# A helical minibinder against a Nonomuraea ANTAR domain-containing protein

The binder covers the face of a set of strands in the target, an ANTAR domain-containing protein from Nonomuraea. This surface mixes aliphatic and aromatic side chains with polar and charged ones, and the 93-residue binder lays its first and third helices against it.

Target sequence: MTRLPAGSENLTMYCVLIVVDTPGRRVSGARLRAALTDSAAGNDRTEHIFMDVRDGLLALVLYLRAADLDVARLKAEQLCRRAMAVATPPDALWMIRSTTVL

Starting binder: DNKFIIFIIIALLKGIIFTIEYLIKEYNDDDLNELLKKVKKIYDKFKSNSSDDEDEDKEEIKKVLKIIKKLLKKIKKQIEKILKEIEKKKKKK

This is the structural model for those sequences.
Amino acid sequence: MTRLPAGSENLTMYCVLIVVDTPGRRVSGARLRAALTDSAAGNDRTEHIFMDVRDGLLALVLYLRAADLDVARLKAEQLCRRAMAVATPPDALWMIRSTTVL
Amino acid sequence: DNKFIIFIIIALLKGIIFTIEYLIKEYNDDDLNELLKKVKKIYDKFKSNSSDDEDEDKEEIKKVLKIIKKLLKKIKKQIEKILKEIEKKKKKK
């Protein structure tokens, strides 16, 4: 546990769009929102999350603070993968189609 | 592929609207009401103008993407401003 992470004052706000393919499955929005909230509370500087669930596709827009663009992308993808692992069964087929820092 | 890009644009515009509504309600940021009206108009127009004409769609896509980029910059700055004010209030306690 880190009480004072290095470089916390050098964080920049990033907006990250993640598109997830969810073929043959409609992801529960309520379950995913809960998973995203729990995952974000753990160790991320995630300030706001929007999600749009469609048949076969999921869009996540994440507003988070990070030291740079590469860290923002990594944190957003980690958050997405953790949340999807909790919100979907272990045999669910899904993959991140794209991650775009806006 | 225009169909995928159109999906992205719709998701981004819905996300921008949701974020602006959140900021207005949760942080009493009434200065964003005019922006919300403008973004809803852009969303409604883009959604209704999505047609089978690929050339017309390409021009509309380019215009909307430029607008989205400007909107996201403005929203990020507003969120940073709000978070900075919240941090100041917490330190006074």

Every structure and binding effect described here is computed, and none is measured. Each trial makes replacements in the reference, the best design up to that point, which is initially the starting binder. Replacements carry forward only where stated.

## 1. I10V, K14R and E87S

On binder helix 1, I10 grazes target R54, while K14 lies against target F50 and forms a salt bridge with D52, close to the like charge of R54. Binder E87, on helix 3, has no lasting contact.

Scoring the three replacements suggests much poorer binding. The variant cannot be placed reliably on the target, and no single replacement can be blamed.

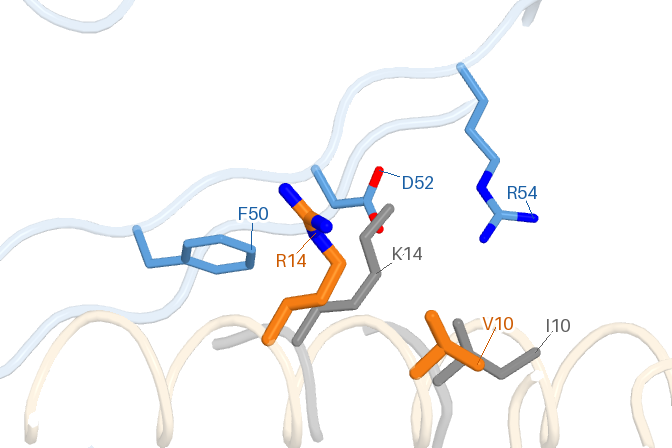
K14R and I10V near target F50, D52 and R54, with old side chains gray, new ones orange and target residues blue. The close-ups each come from a single predicted structure, whose polar contacts are dashed; some don't hold up in repeat predictions, and the text doesn't count them.

## 2. K76Q

Binder K76, on helix 3, runs along target M13, Y14 and C15 and hydrogen-bonds to the backbone of L102.

The binder bearing K76Q is predicted to engage the target far less tightly than the reference does. Its position becomes uncertain. Glutamine can donate a hydrogen bond but is shorter and uncharged, so lysine's reach or charge may matter.

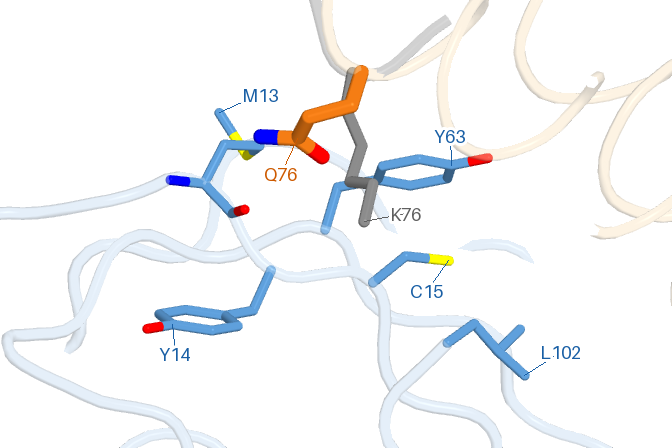
K76Q, overlaid on the reference pose, with target M13, Y14, C15, Y63 and L102.

## 3. F7L, I10V and E87L

Binder F7, on helix 1, rests against target R54, L57 and A59. Binder I10 only brushes R54, and E87 has no regular partner.

Together these replacements appear strongly detrimental to predicted binding. No dependable complex emerges. Losing the ring is a plausible cause, since F7 is the most engaged of the three, but its effect is not isolated.

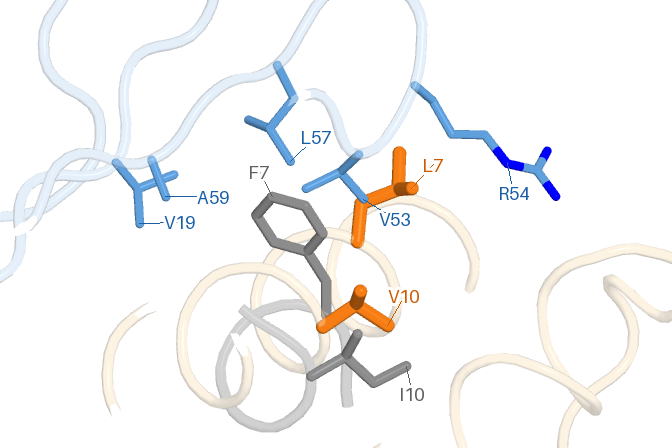
F7L and I10V with target V19, V53, R54, L57 and A59.

## 4. F18M

Binder F18, on helix 1, sits against target H48 and F50.

With F18M, binding is expected to fall sharply relative to the reference. The model finds no convincing placement. A flexible, nonpolar methionine may give up the ring's packing without supplying a strong polar interaction in return.

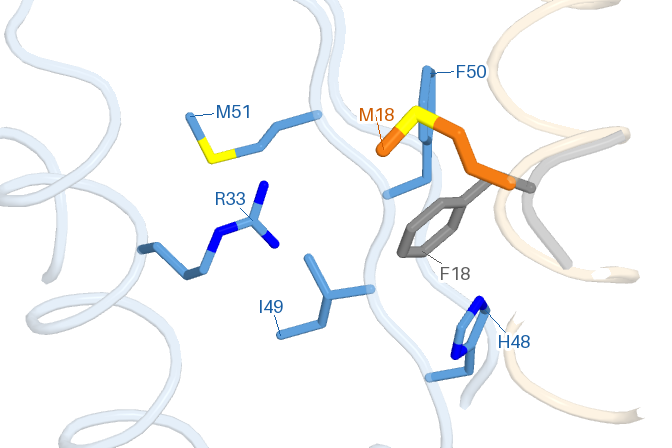
F18M, overlaid on the reference pose, with target R33, H48, I49, F50 and M51.

## 5. F7M

This replacement exchanges the binder ring that meets target R54, L57 and A59 for a flexible hydrophobic chain.

Introducing F7M is predicted to lower binding greatly. The binder's orientation is left unresolved. As with the leucine variant, hydrophobicity alone seems insufficient, and the site may need a broad, flat side chain.

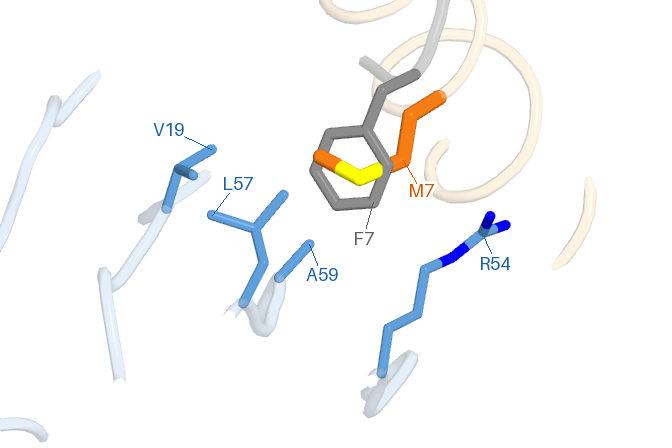
F7M with target V19, R54, L57 and A59.

## 6. F7L, L72F and I75L

Binder F7 contacts target R54, L57 and A59. On helix 3, binder L72 touches target L102, and binder I75 touches target Y63.

Scoring this combination suggests far weaker binding, and it yields no trustworthy pose. Removing the F7 ring could be enough to explain this, so little can be inferred about L72F or I75L.

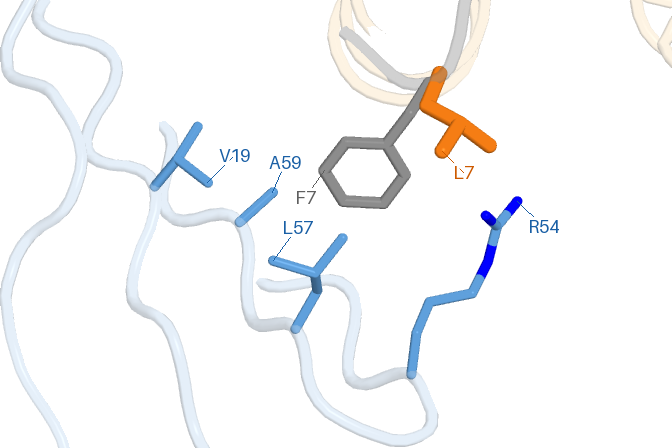
F7L, overlaid on the reference pose, with target V19, R54, L57 and A59.

## 7. T19E, E80D and E87N

Binder T19, on helix 1, hydrogen-bonds to target H48 and nestles against it and Y63. Binder E80, on helix 3, touches target M13 and hydrogen-bonds to its backbone. Binder E87 makes no persistent contact.

This variant is expected to hold the target much less tightly than the reference does, and its docking is uncertain. Glutamate may crowd position 19, or aspartate may fall short of the target backbone, but the effects cannot be separated.

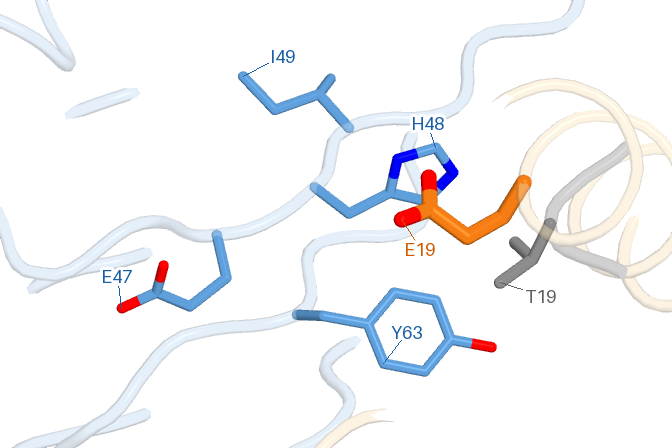
T19E, overlaid on the reference pose, with target E47, H48, I49 and Y63.

## 8. F4W, A11D and F18R

All three positions lie on binder helix 1. F4 leans on target V19 and R97, A11 skims target F50, D52 and A59, and F18 meets target H48 and F50.

The set appears highly detrimental to modelled binding. No reliable arrangement is found. A11D would put an acid near target D52, which is one possible cause alongside the larger ring at 4 and the positive charge at 18.

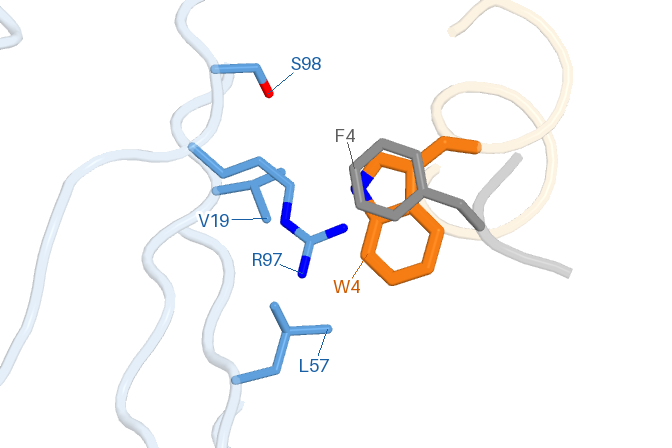
F4W with target V19, L57, R97 and S98.

## 9. A11Y, K76L and E80P

Binder A11 lightly touches target F50, D52 and A59. Binder K76 lies along target M13 to C15 and bonds to the L102 backbone, while binder E80 bonds to the M13 backbone.

With these replacements, binding is expected to drop far below that of the reference. The complex is poorly defined. Neither leucine nor proline can make those side-chain hydrogen bonds, proline may distort helix 3, and tyrosine adds bulk. Any of these could contribute.

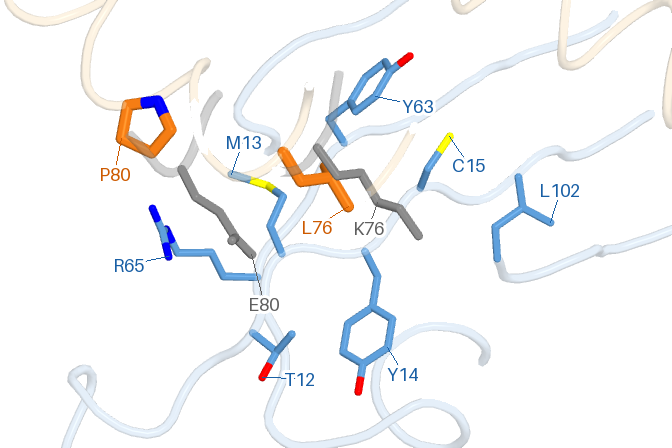
K76L and E80P with target T12, M13, Y14, C15, Y63, R65 and L102.

## 10. I79V

Binder I79, on helix 3, contacts target M13 and Y63.

Introducing I79V is predicted to weaken binding substantially. The binder has no settled pose. Valine is just one carbon smaller, which suggests that this site depends on being well filled.

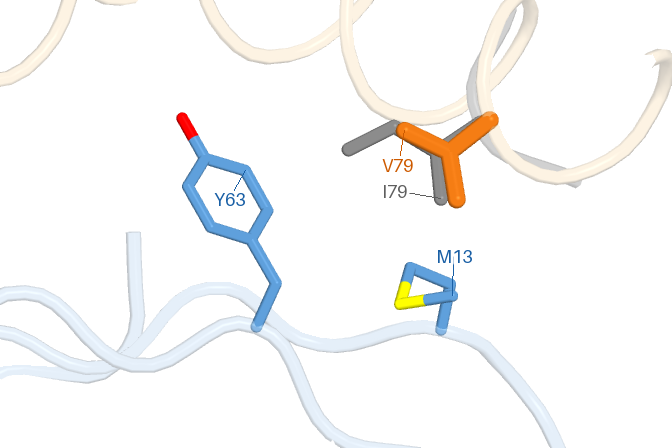
I79V, overlaid on the reference pose, with target M13 and Y63.

## 11. F18D

A short acidic side chain replaces the binder ring lying against target H48 and F50.

Scoring F18D suggests much better binding, and the variant becomes the reference. D18 keeps contact with target F50 and hydrogen-bonds to H48, while binder T19 loses its own bond to that histidine. The carboxylate probably makes a better partner for H48. This would explain why aspartate compensates for the missing ring when methionine does not.

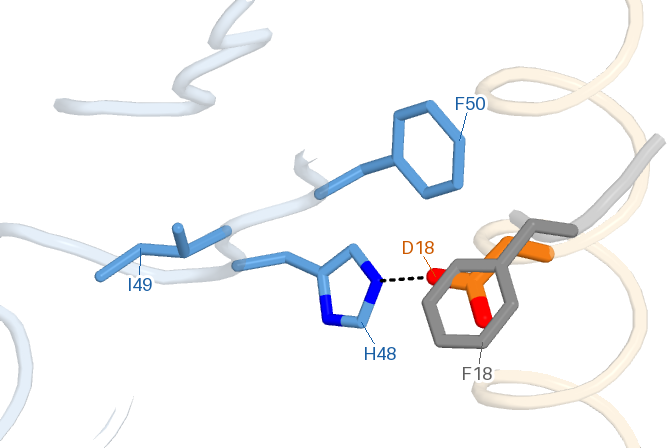
F18D with target H48, I49 and F50.

## 12. K76A

In the reference, now carrying D18, binder K76 still spans target M13, Y14 and C15 and bonds to the L102 backbone.

The binder bearing K76A is predicted to grip the target far less tightly than the reference does. Alanine reaches only target M13, and binder E80 also loses its bond to the M13 backbone. Together with K76Q, this suggests that the full lysine helps anchor helix 3.

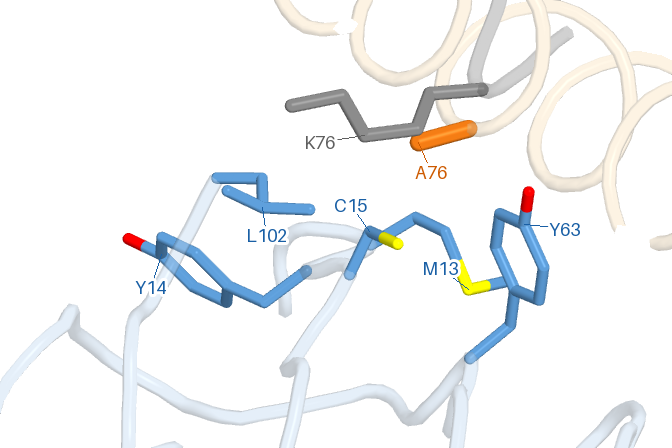
K76A with target M13, Y14, C15, Y63 and L102.

## 13. A11Y

Binder A11, tested alone this time, makes glancing contact with target F50, D52 and A59.

A11Y appears severely detrimental to predicted binding. Even with D18 present, no credible pose results. Alanine's light contact probably reflects a narrow gap that cannot accommodate tyrosine.

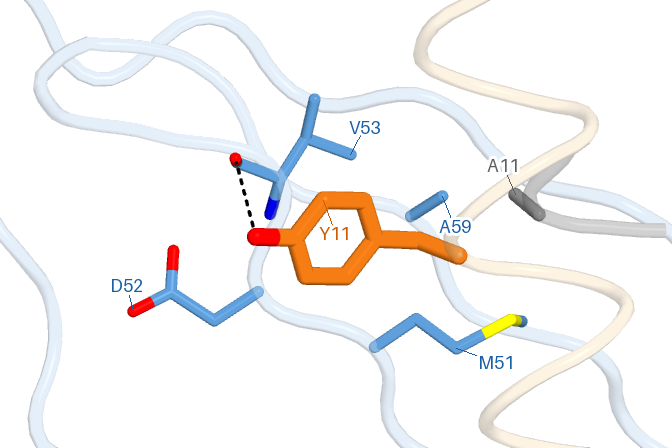
A11Y with target M51, D52, V53 and A59.

## 14. K14R

Binder K14 rests on target F50 and pairs with D52, near the positive R54.

With K14R alone, binding is expected to decrease steeply relative to the reference. Arginine keeps the same contacts, including the salt bridge and the nearby like charge. On helix 3, binder L72 gains target C15 and Y63, while binder E80 loses its bond to the M13 backbone. The binder may shift, but these contacts do not clearly explain so large an effect.

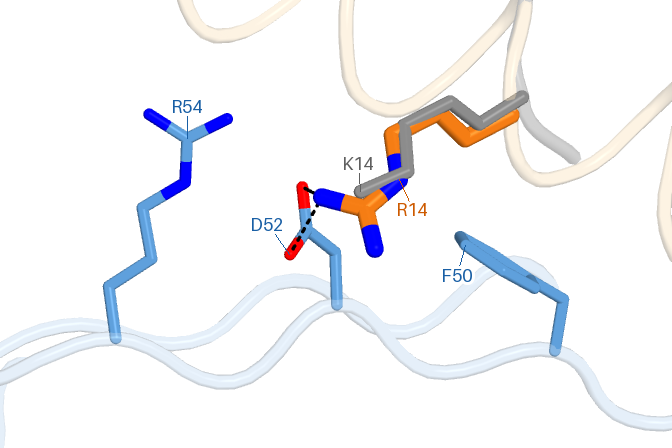
K14R with target F50, D52 and R54.

## 15. I79V with D18 present

Binder I79, which touches target M13 and Y63, is shortened again, now in the F18D background.

Introducing I79V is predicted to lower binding greatly. Valine retains target M13 but loses Y63. Binder I75, E80 and L83 also lose packing against target Y63, M13 and E47, respectively. Binder L12 gains target L102 and binder L72 gains target C15, apparently without compensating. Position 79 seems to support the seating of its helix neighbours.

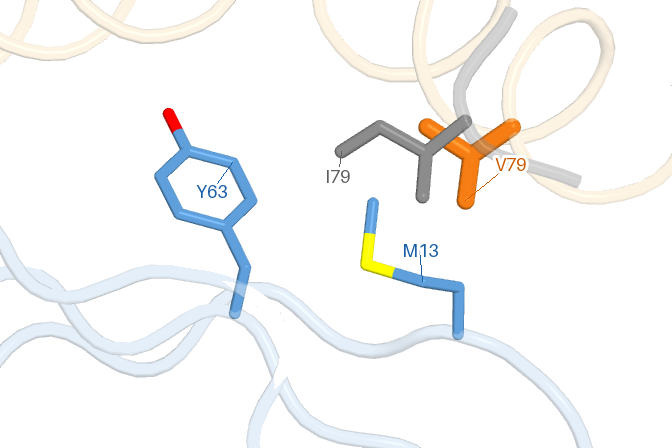
I79V with target M13 and Y63.

## 16. L72I

Binder L72 touches L102, a loop residue at the end of the target chain.

Scoring L72I suggests better binding, and this variant becomes the reference. I72 keeps target L102 and adds C15. The two side chains are isomers, so the earlier branch of isoleucine probably fits this nonpolar patch better. Contact with C15 is no guarantee, since it also arises in the K14R and I79V variants.

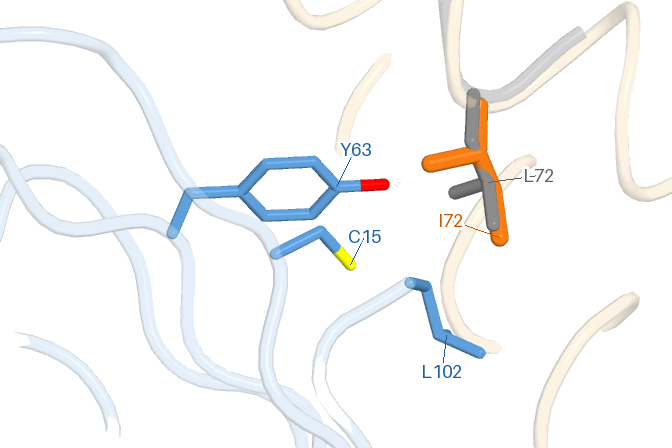
L72I with target C15, Y63 and L102.

## 17. G15S, E26K and I79F

On binder helix 1, G15 just reaches target F50 and E26 has no consistent contact. Binder I79 lies against target M13 and Y63.

The binder bearing all three is predicted to engage the target more tightly than the reference does, and takes its place. Binder S15 contacts target F50 and V61, and binder F79 adds target E47 to M13 and Y63. Binder Y22 gains a hydrogen bond to the E47 backbone, while K26 remains unengaged. Fuller packing at 15 and 79 is a likely explanation, consistent with the cost of I79V, but no replacement earns individual credit.

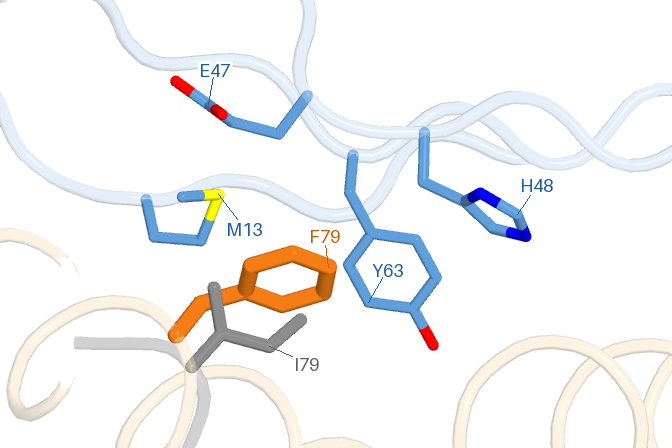
I79F with target M13, E47, H48 and Y63.

## 18. F4T

Binder F4, near the start of helix 1, lies against target V19 and R97.

F4T appears roughly inconsequential for predicted binding, and the reference is kept. Threonine only brushes target L57 and R97. Binder F7 gains target D52 and L58, and binder I8 moves from target L17 to V19. Binder K14 and K76 lose packing on target D52 and Y63, respectively. The neighbours' adjustments may offset the missing ring.

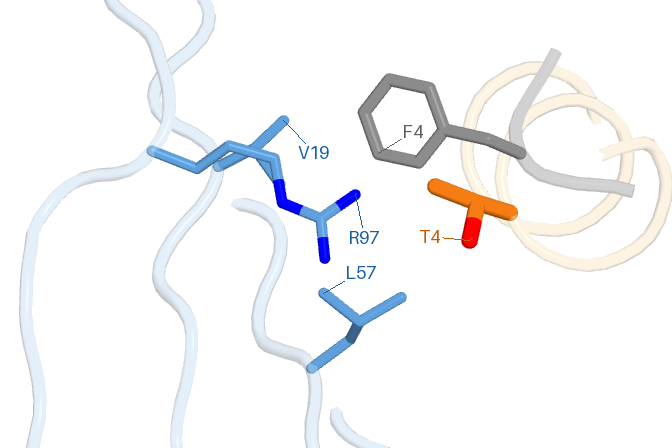
F4T with target V19, L57 and R97.

## What the target wants from a binder

The best design overall comes from trial 17 and carries G15S, F18D, E26K, L72I and I79F. Its interface is modelled with confidence, and its predicted binding is far better than that of the starting binder.

Final binder: DNKFIIFIIIALLKSIIDTIEYLIKKYNDDDLNELLKKVKKIYDKFKSNSSDDEDEDKEEIKKVLKIIKKLIKKIKKQFEKILKEIEKKKKKK

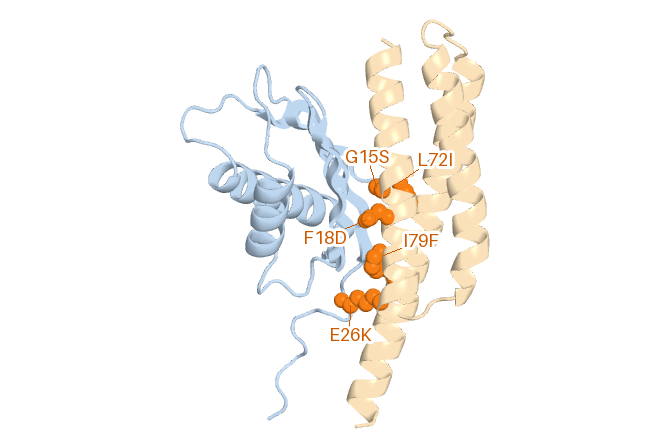
The final complex, with the target pale blue, the binder pale orange and side chains that differ from the start as orange spheres.

On binder helix 1, the predictions favor aspartate at 18 to hydrogen-bond with target H48, the change behind the largest gain. They also favor phenylalanine at 7 against target R54, L57 and A59, a small residue at 11, and lysine at 14 to pair with target D52. Serine fits at 15, beside target F50 and V61. Position 4 tolerates threonine in place of its ring.

On binder helix 3, they favor isoleucine at 72 against target C15 and L102, lysine at 76 reaching the L102 backbone, and a large hydrophobic side chain at 79 against target M13 and Y63. Binder E80 bonds to the target M13 backbone, though it is never replaced alone.

The predictions argue against bulk at binder position 11, shortening at 76 or 79, methionine at 7 or 18, and arginine at 14. Even replacements that preserve charge or hydrophobicity can be costly on this surface.